The target was a helix-turn-helix transcriptional regulator from Comamonadaceae, possibly a single domain of the full protein. Its site was mostly helical, with nonpolar side chains flanked by charged ones, and the binder was a nanobody.

Target sequence: MERTFSTSEEPTPEERAASSFRMLEAACREAGHFITGDGRVTDEAVAGLLGIAKDTLANWRAEGKGPRHYRIGIKGGRVTYRLDDLARWIESTRDDGPC

Starting nanobody: QVQLVESGGGLVQAGGSLRLSCAASGNIFYANAWGWYRQTPGSQRELVATISALLGFRAGNTNYVDSVKGRFTISGDNAKNTVYLQMSSLKPEDTAVYYCNLKLFDPDEDEFYNYWGQGTQVTVSS

Backbone model:
Amino acid sequence: MERTFSTSEEPTPEERAASSFRMLEAACREAGHFITGDGRVTDEAVAGLLGIAKDTLANWRAEGKGPRHYRIGIKGGRVTYRLDDLARWIESTRDDGPC
Amino acid sequence: QVQLVESGGGLVQAGGSLRLSCAASGNIFYANAWGWYRQTPGSQRELVATISALLGFRAGNTNYVDSVKGRFTISGDNAKNTVYLQMSSLKPEDTAVYYCNLKLFDPDEDEFYNYWGQGTQVTVSS
């Protein structure tokens, strides 16, 4: 089987997302955050992983920015995030550069 | 292979200011967080300030121990792989060896490693 990818010095966005997913899993293990069977974590866990206040993350949701989230429960109660979505979001933020 | 080098320590009078720097060499692409810690003889190393590297060095990604809030500011420069600790309104109780820490993810081993500098002495005289 022939495989082609960027050199080891320049990983693709997909390779970076996969590595960031594993990084987020390792961070959850260290912090004791529960990961559901389908790879989801709470908004509290995400705020911790990103190093931001929980209110900052809530403001991003209200402004329609930040990582993709899912609402479950009555009246849109609990918010969860998928680690794979979070990993992709983190890497897209790197590609956009800081402002 | 990652190495951290602190600089900027020294002797300063109470009320004065210092700026510490910590430069990393090597590949730090998956840097998770940087920190400044301090230690006096006979005590455990104390967290002073942290900054998340995951989303770049933006305001709001920082945390401080209560005793330094409003006096110290952690910041960074991605282009130079460097973080800073701006220390103002220094007090004699801030006297310590200050250590830089980098928490870095190794994607080949799926593990975090903590890297530490050699430390820089800060002495605040009354």

Residues were numbered sequentially along each chain, not by an antibody scheme. All structures and changes in binding came from computer prediction, with nothing measured at the bench. Each trial made one or more swaps in the baseline, the best design up to that point.

At the start, the nanobody's CDR3 loop lay along the target helix bearing Arg22, Met23, Ala26, Ala27 and Glu30, where binder Lys103 formed a salt bridge with Glu30. CDR2 met the target's Met23, Leu50, Trp89 and Ile90, while CDR1 reached its Arg16, Ser19 and Arg94.

Trial 1 combined p.Phe29Glu and p.Tyr30His in CDR1 with p.Leu54Trp in CDR2, and this binder was predicted to hold the target far more loosely. Phe29 had rested against target Arg16 and Arg94 and made a backbone hydrogen bond to the latter, whereas Glu29 found no stable partner. His30 only grazed target Ser19, which the tyrosine had leaned on. Trp54 kept target Met23 and Ile90 but traded Leu50 for Leu24, and binder Leu55 also let go of Leu50. No single swap could be blamed.

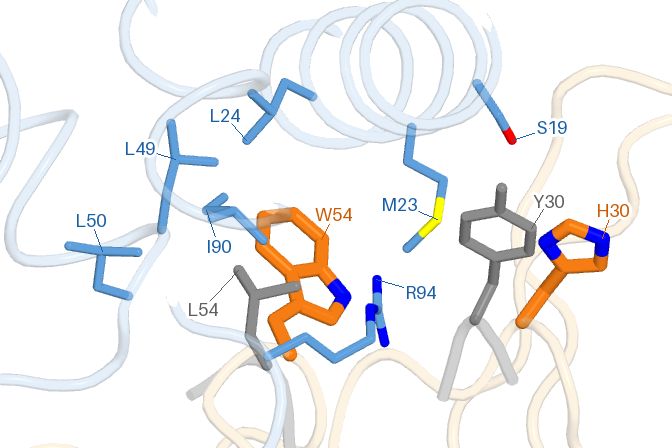
Swaps p.Leu54Trp and p.Tyr30His near target Ser19, Met23, Leu24 and Leu50, with old side chains gray, new ones orange and target residues blue. Only one of the repeated predictions is pictured each time, with dashes for its possible hydrogen bonds; the description keeps to bonds found in a majority of the models.

Trial 2 made p.Phe105Val in CDR3, and modelled binding moved sharply downward from the baseline. The phenyl ring had covered target Arg22 and Met23, and without it the binder could not be placed reliably. Valine was probably too short to span those long side chains.

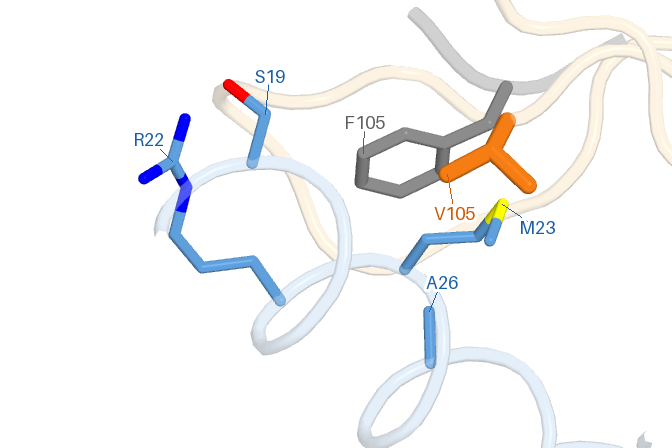
Swap p.Phe105Val, laid onto the earlier design's pose, by target Arg22, Met23 and Ala26.

In trial 3, what p.Phe105Trp did was greatly reduce predicted binding. Tryptophan still lay against target Arg22 and Met23 and also reached Ser19, so the contacts did not explain the drop. The larger ring may have fitted the space less well.

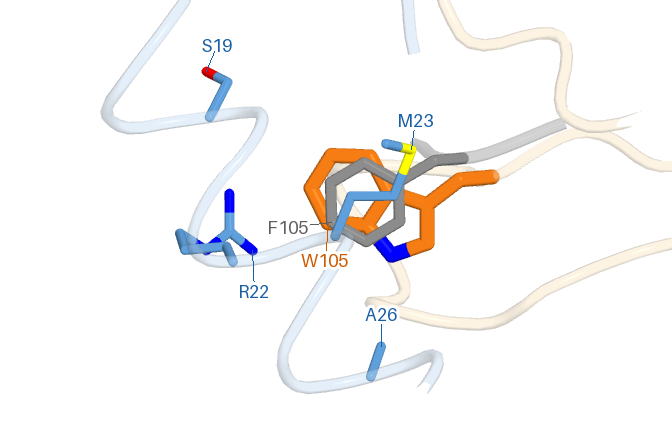
Swap p.Phe105Trp beside target Ser19, Arg22, Met23 and Ala26.

Trial 4 brought together p.Tyr30Arg, p.Phe105Tyr and p.Phe112Tyr, and was expected to bind much worse than the baseline. No dependable pose emerged. Binder Phe112 had stretched across target Met23, Ala26, Ala27 and Glu30, so both tyrosines added hydroxyls at largely nonpolar contacts. That may have been costly, as may the new charge where Tyr30 had met target Ser19.

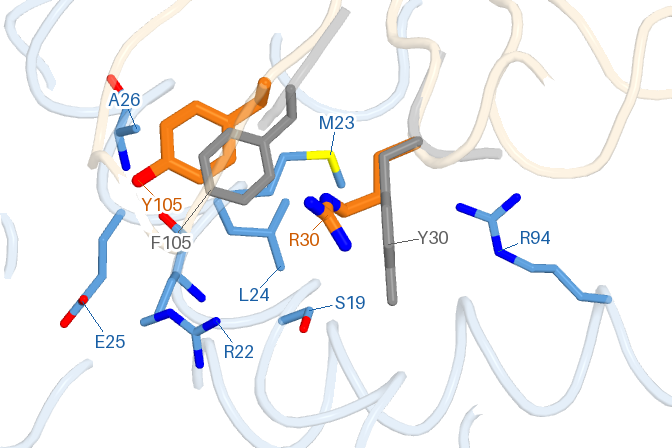
Swaps p.Tyr30Arg and p.Phe105Tyr, laid onto the earlier design's pose, near target Ser19, Arg22 and Met23.

With p.Tyr30Trp, p.Glu111Asn and p.Phe112Tyr in trial 5, the nanobody was predicted to grip far more weakly. Its placement was too uncertain to read new contacts. Binder Glu111 had lacked a lasting partner, so suspicion fell more on the altered rings facing target Ser19 and Ala26, though neither was tested alone.

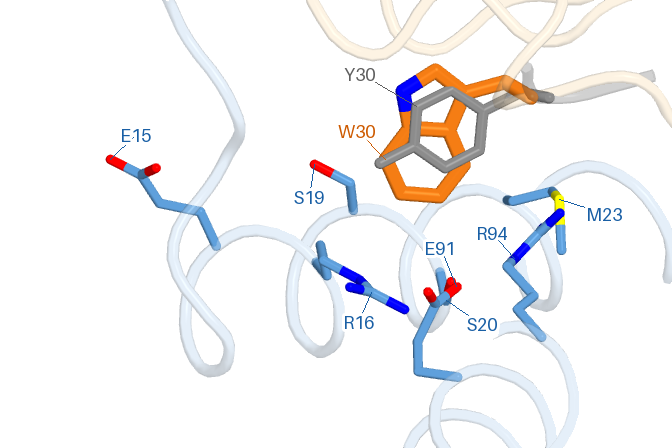
Swap p.Tyr30Trp near target Arg16, Ser19, Ser20 and Met23.

After p.Phe112Asn in trial 6, computed binding fell steeply, and no trustworthy pose remained. A small polar amide was presumably a poor cover for target Met23, Ala26 and Ala27. Alanines leave a shallow, greasy patch on a helix, which suits a sizeable hydrophobic partner.

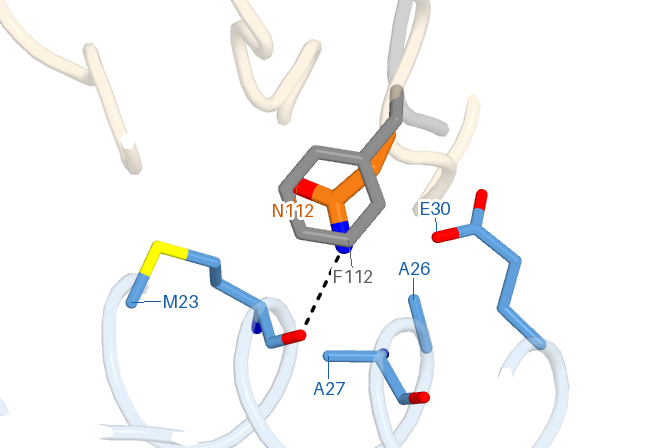
Swap p.Phe112Asn facing target Met23, Ala26, Ala27 and Glu30.

Trial 7 applied p.Arg58Gln, p.Phe105His and p.Asp110Phe, which together cut predicted binding heavily. The binder had no well-defined position. Its Arg58 had only brushed the target's C-terminal tail, but Asp110 had formed a salt bridge with target Arg22. Removing that charge and making position 105 more polar probably undermined two contacts with the same arginine.

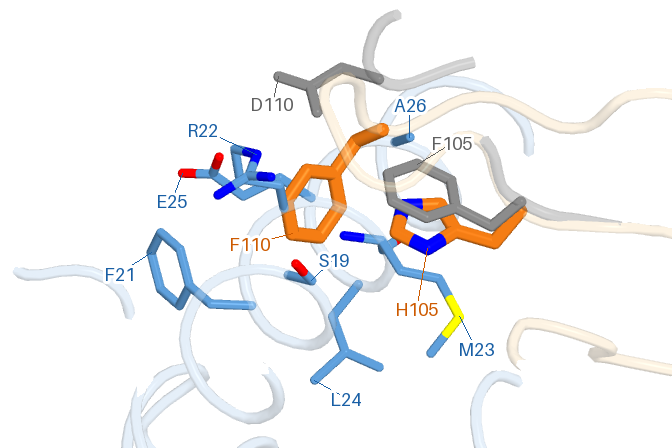
Swaps p.Asp110Phe and p.Phe105His, laid onto the earlier design's pose, around target Arg22 and Met23.

Trial 8 made p.Asp110Ile alone, and was predicted to bind far worse than the baseline. Isoleucine still touched target Arg22 but could not pair with its charge, and the backbone hydrogen bond between binder Pro107 and that arginine disappeared too. Nonpolar contact was apparently no substitute for these polar links.

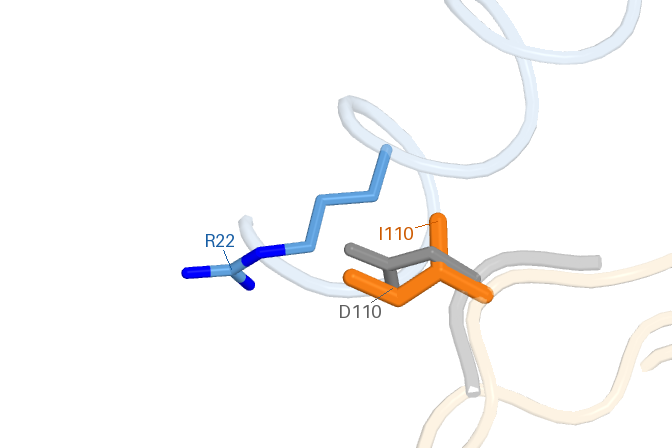
Swap p.Asp110Ile next to target Arg22.

With p.Ser52Asn in CDR2, the binder in trial 9 was predicted to hold the target more tightly. Serine had only skimmed target Leu50 and Gly51, while the longer asparagine settled against Gly51, where the lack of a side chain leaves the backbone accessible. That closer fit may have outweighed binder Leu54 losing touch with target Ile90. This design became the baseline.

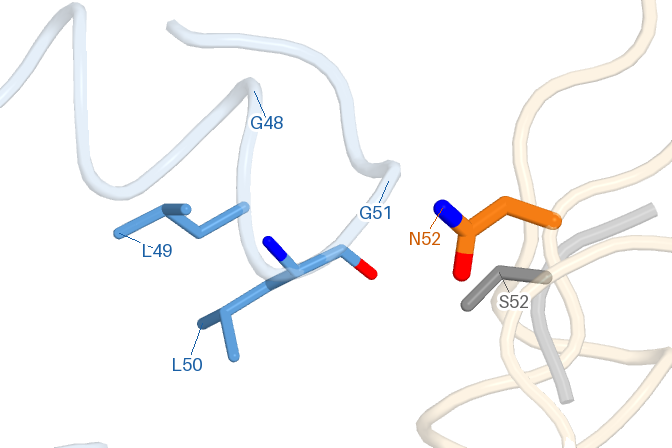
Swap p.Ser52Asn beside target Leu49, Leu50 and Gly51.

Trial 10 introduced p.Leu55Gly, p.Glu111Arg and p.Phe112Ile, and modelled binding dropped a long way. Leu55 had nestled against target Leu50 and Trp89, but glycine barely reached Ile90 and Thr93. Ile112 kept target Ala26 and Ala27 while giving up Met23 and Glu30, and Arg111, like the glutamate, had no steady partner. The pose shifted, and binder Leu54 and Asn61 lost target Leu50 and Gly51, respectively. New hydrogen bonds from binder Tyr30 and Asn52 seemingly could not repay the lost packing.

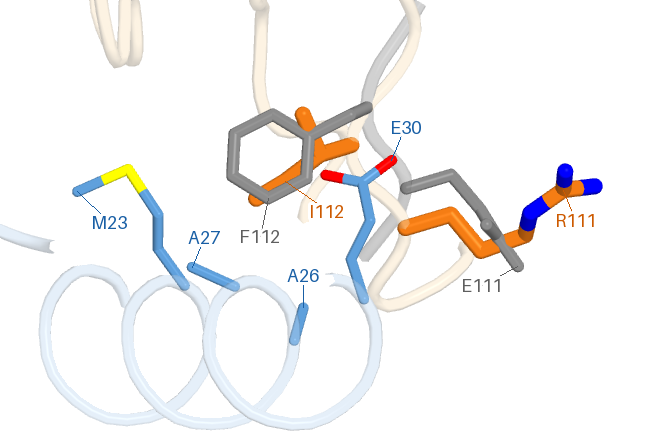
Swaps p.Phe112Ile and p.Glu111Arg near target Met23, Ala26, Ala27 and Glu30.

In trial 11, p.Phe105Ile greatly weakened predicted binding and left the pose unresolved. Isoleucine is strongly hydrophobic, so greasiness alone did not seem to satisfy target Arg22 and Met23. Taken with valine and tryptophan, this suggested a need for phenylalanine's particular size and flat shape.

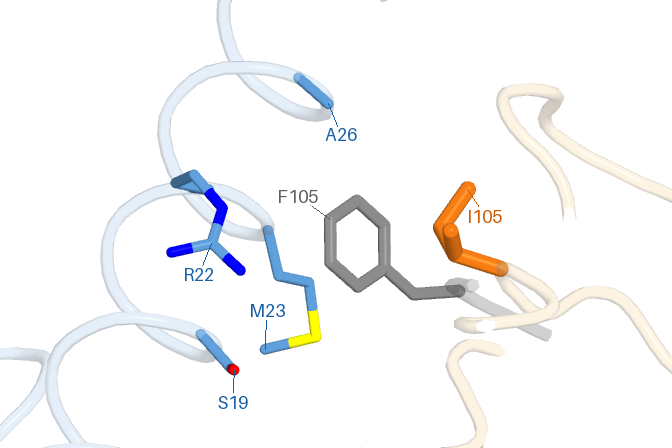
Swap p.Phe105Ile, laid onto the earlier design's pose, by target Arg22, Met23 and Ala26.

Trial 12 combined p.Phe29Arg, p.Asn32Leu and p.Gly56Arg, and was expected to bind better than the baseline. Arg29 kept the packing on target Arg16 and the backbone hydrogen bond to Arg94, and added salt bridges with Glu91 and Asp95. Those acids plausibly offset its closeness to the two target arginines. Arg56 lay against target Arg94, where glycine had offered nothing, while position 32 had no stable contact before or after.

Elsewhere, binder Asn52 and Arg58 gained hydrogen bonds to the target backbone at Leu49 and Thr93, respectively, and Tyr30 reached target Met23. Binder Asn61 lost target Ile52, and Phe112 lost Glu30. The credit belonged to the set, and all three swaps were carried forward.

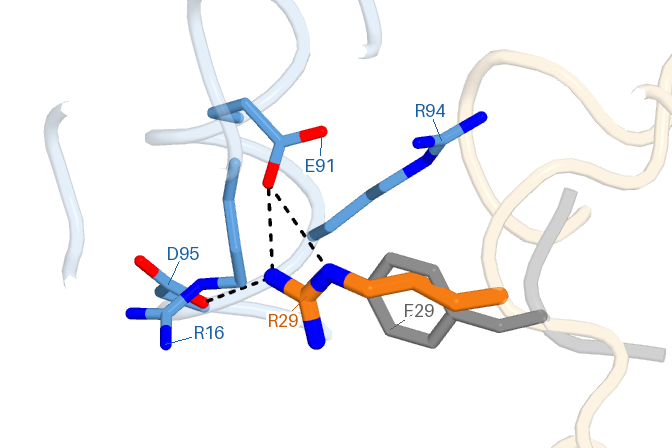
Swap p.Phe29Arg among target Arg16, Glu91, Arg94 and Asp95.

With p.Leu54Gly in trial 13, the nanobody was predicted to bind far more loosely, with no convincing pose. In the baseline, Leu54 sat among target Met23, Leu49, Leu50 and Ile90. Deleting its side chain probably emptied this hydrophobic pocket and may also have loosened CDR2.

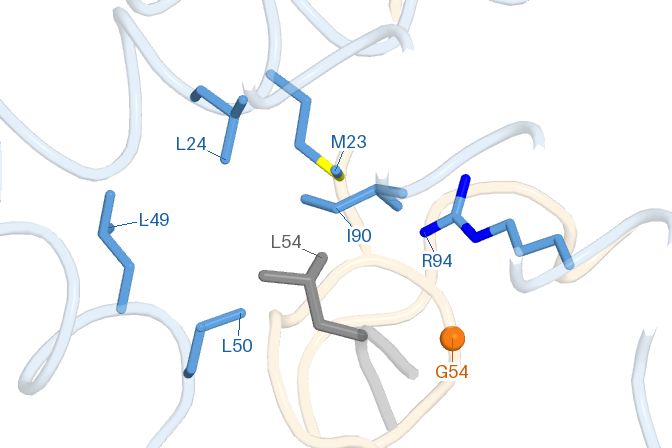
Swap p.Leu54Gly, laid onto the earlier design's pose, amid target Met23, Leu49, Leu50 and Ile90.

After p.Leu54Lys, p.Ala59Thr and p.Phe112His in trial 14, computed binding was much lower, and the complex could not be modelled with confidence. Binder Ala59 had been marginal, just brushing target Ile52 and Trp60. The likelier causes were a charge in the pocket that had held Leu54 and a polar ring over the target's alanines, though these were not separated.

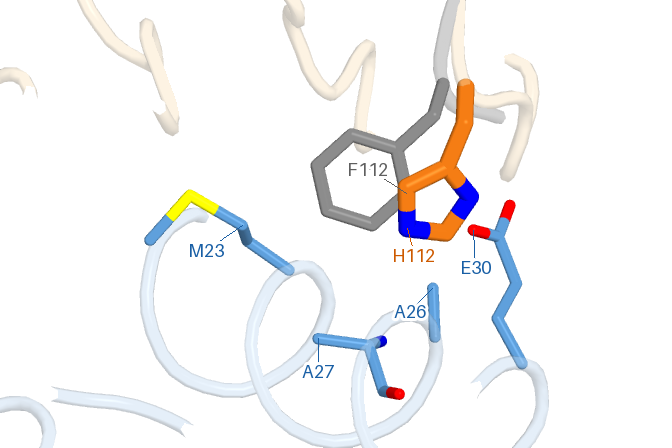
Swap p.Phe112His, laid onto the earlier design's pose, facing target Met23, Ala26 and Ala27.

Trial 15 made p.Arg58Ile, p.Pro107Glu and p.Phe112Leu, which left predicted binding about where it was. Ile58 gave up the hydrogen bond to target Thr93. Glu107 kept the proline's contacts with target Ser19 and Arg22 and added a hydrogen bond to Ser19. Leu112 still covered target Ala26 and Ala27, exchanging Met23 for Glu30, while binder Leu32 picked up Met23. Binder Arg29 lost its salt bridges but also its close approach to the like charge of target Arg94. Gains and losses may have cancelled, and the baseline stayed.

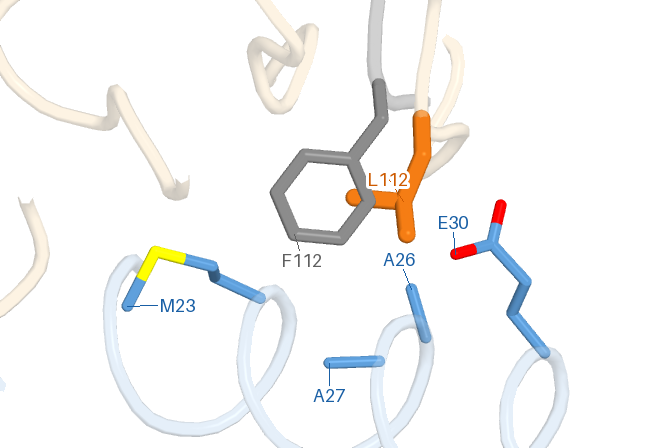
Swap p.Phe112Leu along target Met23, Ala26, Ala27 and Glu30.

Trial 16 restored starting residues through p.Arg29Phe, p.Asn52Ser and p.Arg56Gly, and was predicted to bind worse than the baseline. Phe29 rested on target Arg16 and Arg94 again, without salt bridges. Ser52 touched target Gly51 but lacked the hydrogen bond to Leu49, and Gly56 no longer reached target Arg94. Binder Tyr30 and Arg58 also lost target Met23 and Thr93, respectively. Since Leu32 remained, that swap alone seemed unable to account for the earlier gains.

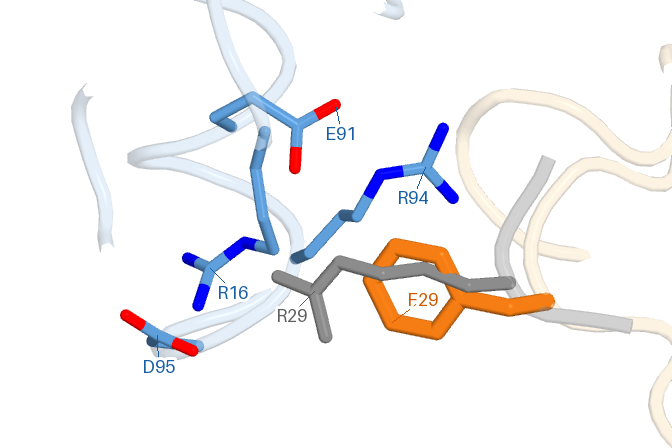
Swap p.Arg29Phe among target Arg16, Glu91, Arg94 and Asp95.

The best design overall came from trial 12 and carried p.Phe29Arg, p.Asn32Leu, p.Ser52Asn and p.Gly56Arg. It had a confidently modelled interface and was predicted to bind better than the starting nanobody.

Final nanobody: QVQLVESGGGLVQAGGSLRLSCAASGNIRYALAWGWYRQTPGSQRELVATINALLRFRAGNTNYVDSVKGRFTISGDNAKNTVYLQMSSLKPEDTAVYYCNLKLFDPDEDEFYNYWGQGTQVTVSS

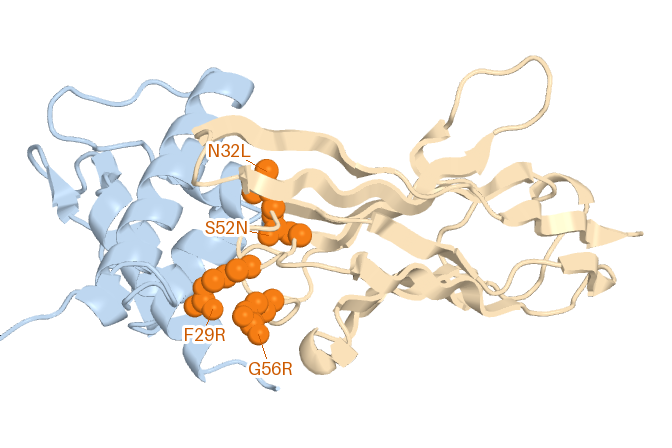
The whole final complex, with the target pale blue, the binder pale orange and side chains that differ from the start as orange spheres.

For this target, the predictions favored a hydrophobic center: binder Leu54 in the pocket of target Met23, Leu49, Leu50 and Ile90, Leu55 beside target Leu50 and Trp89, and Phe105 over target Arg22 and Met23. Binder position 112 wanted a sizeable nonpolar group over the target's alanines, with phenylalanine retained and leucine tolerated in one combination.

Around that center, they favored binder Asp110 paired with target Arg22 and Asn52 against the target backbone at Leu49 to Gly51. Binder Arg29 and Arg56 near target Glu91, Arg94 and Asp95 were supported only as part of a set, while Lys103, paired with target Glu30, was never varied. The things to avoid were replacing binder Phe105, stripping the side chain from Leu54, making position 112 small and polar, and exchanging the charge of Asp110 for hydrophobic bulk.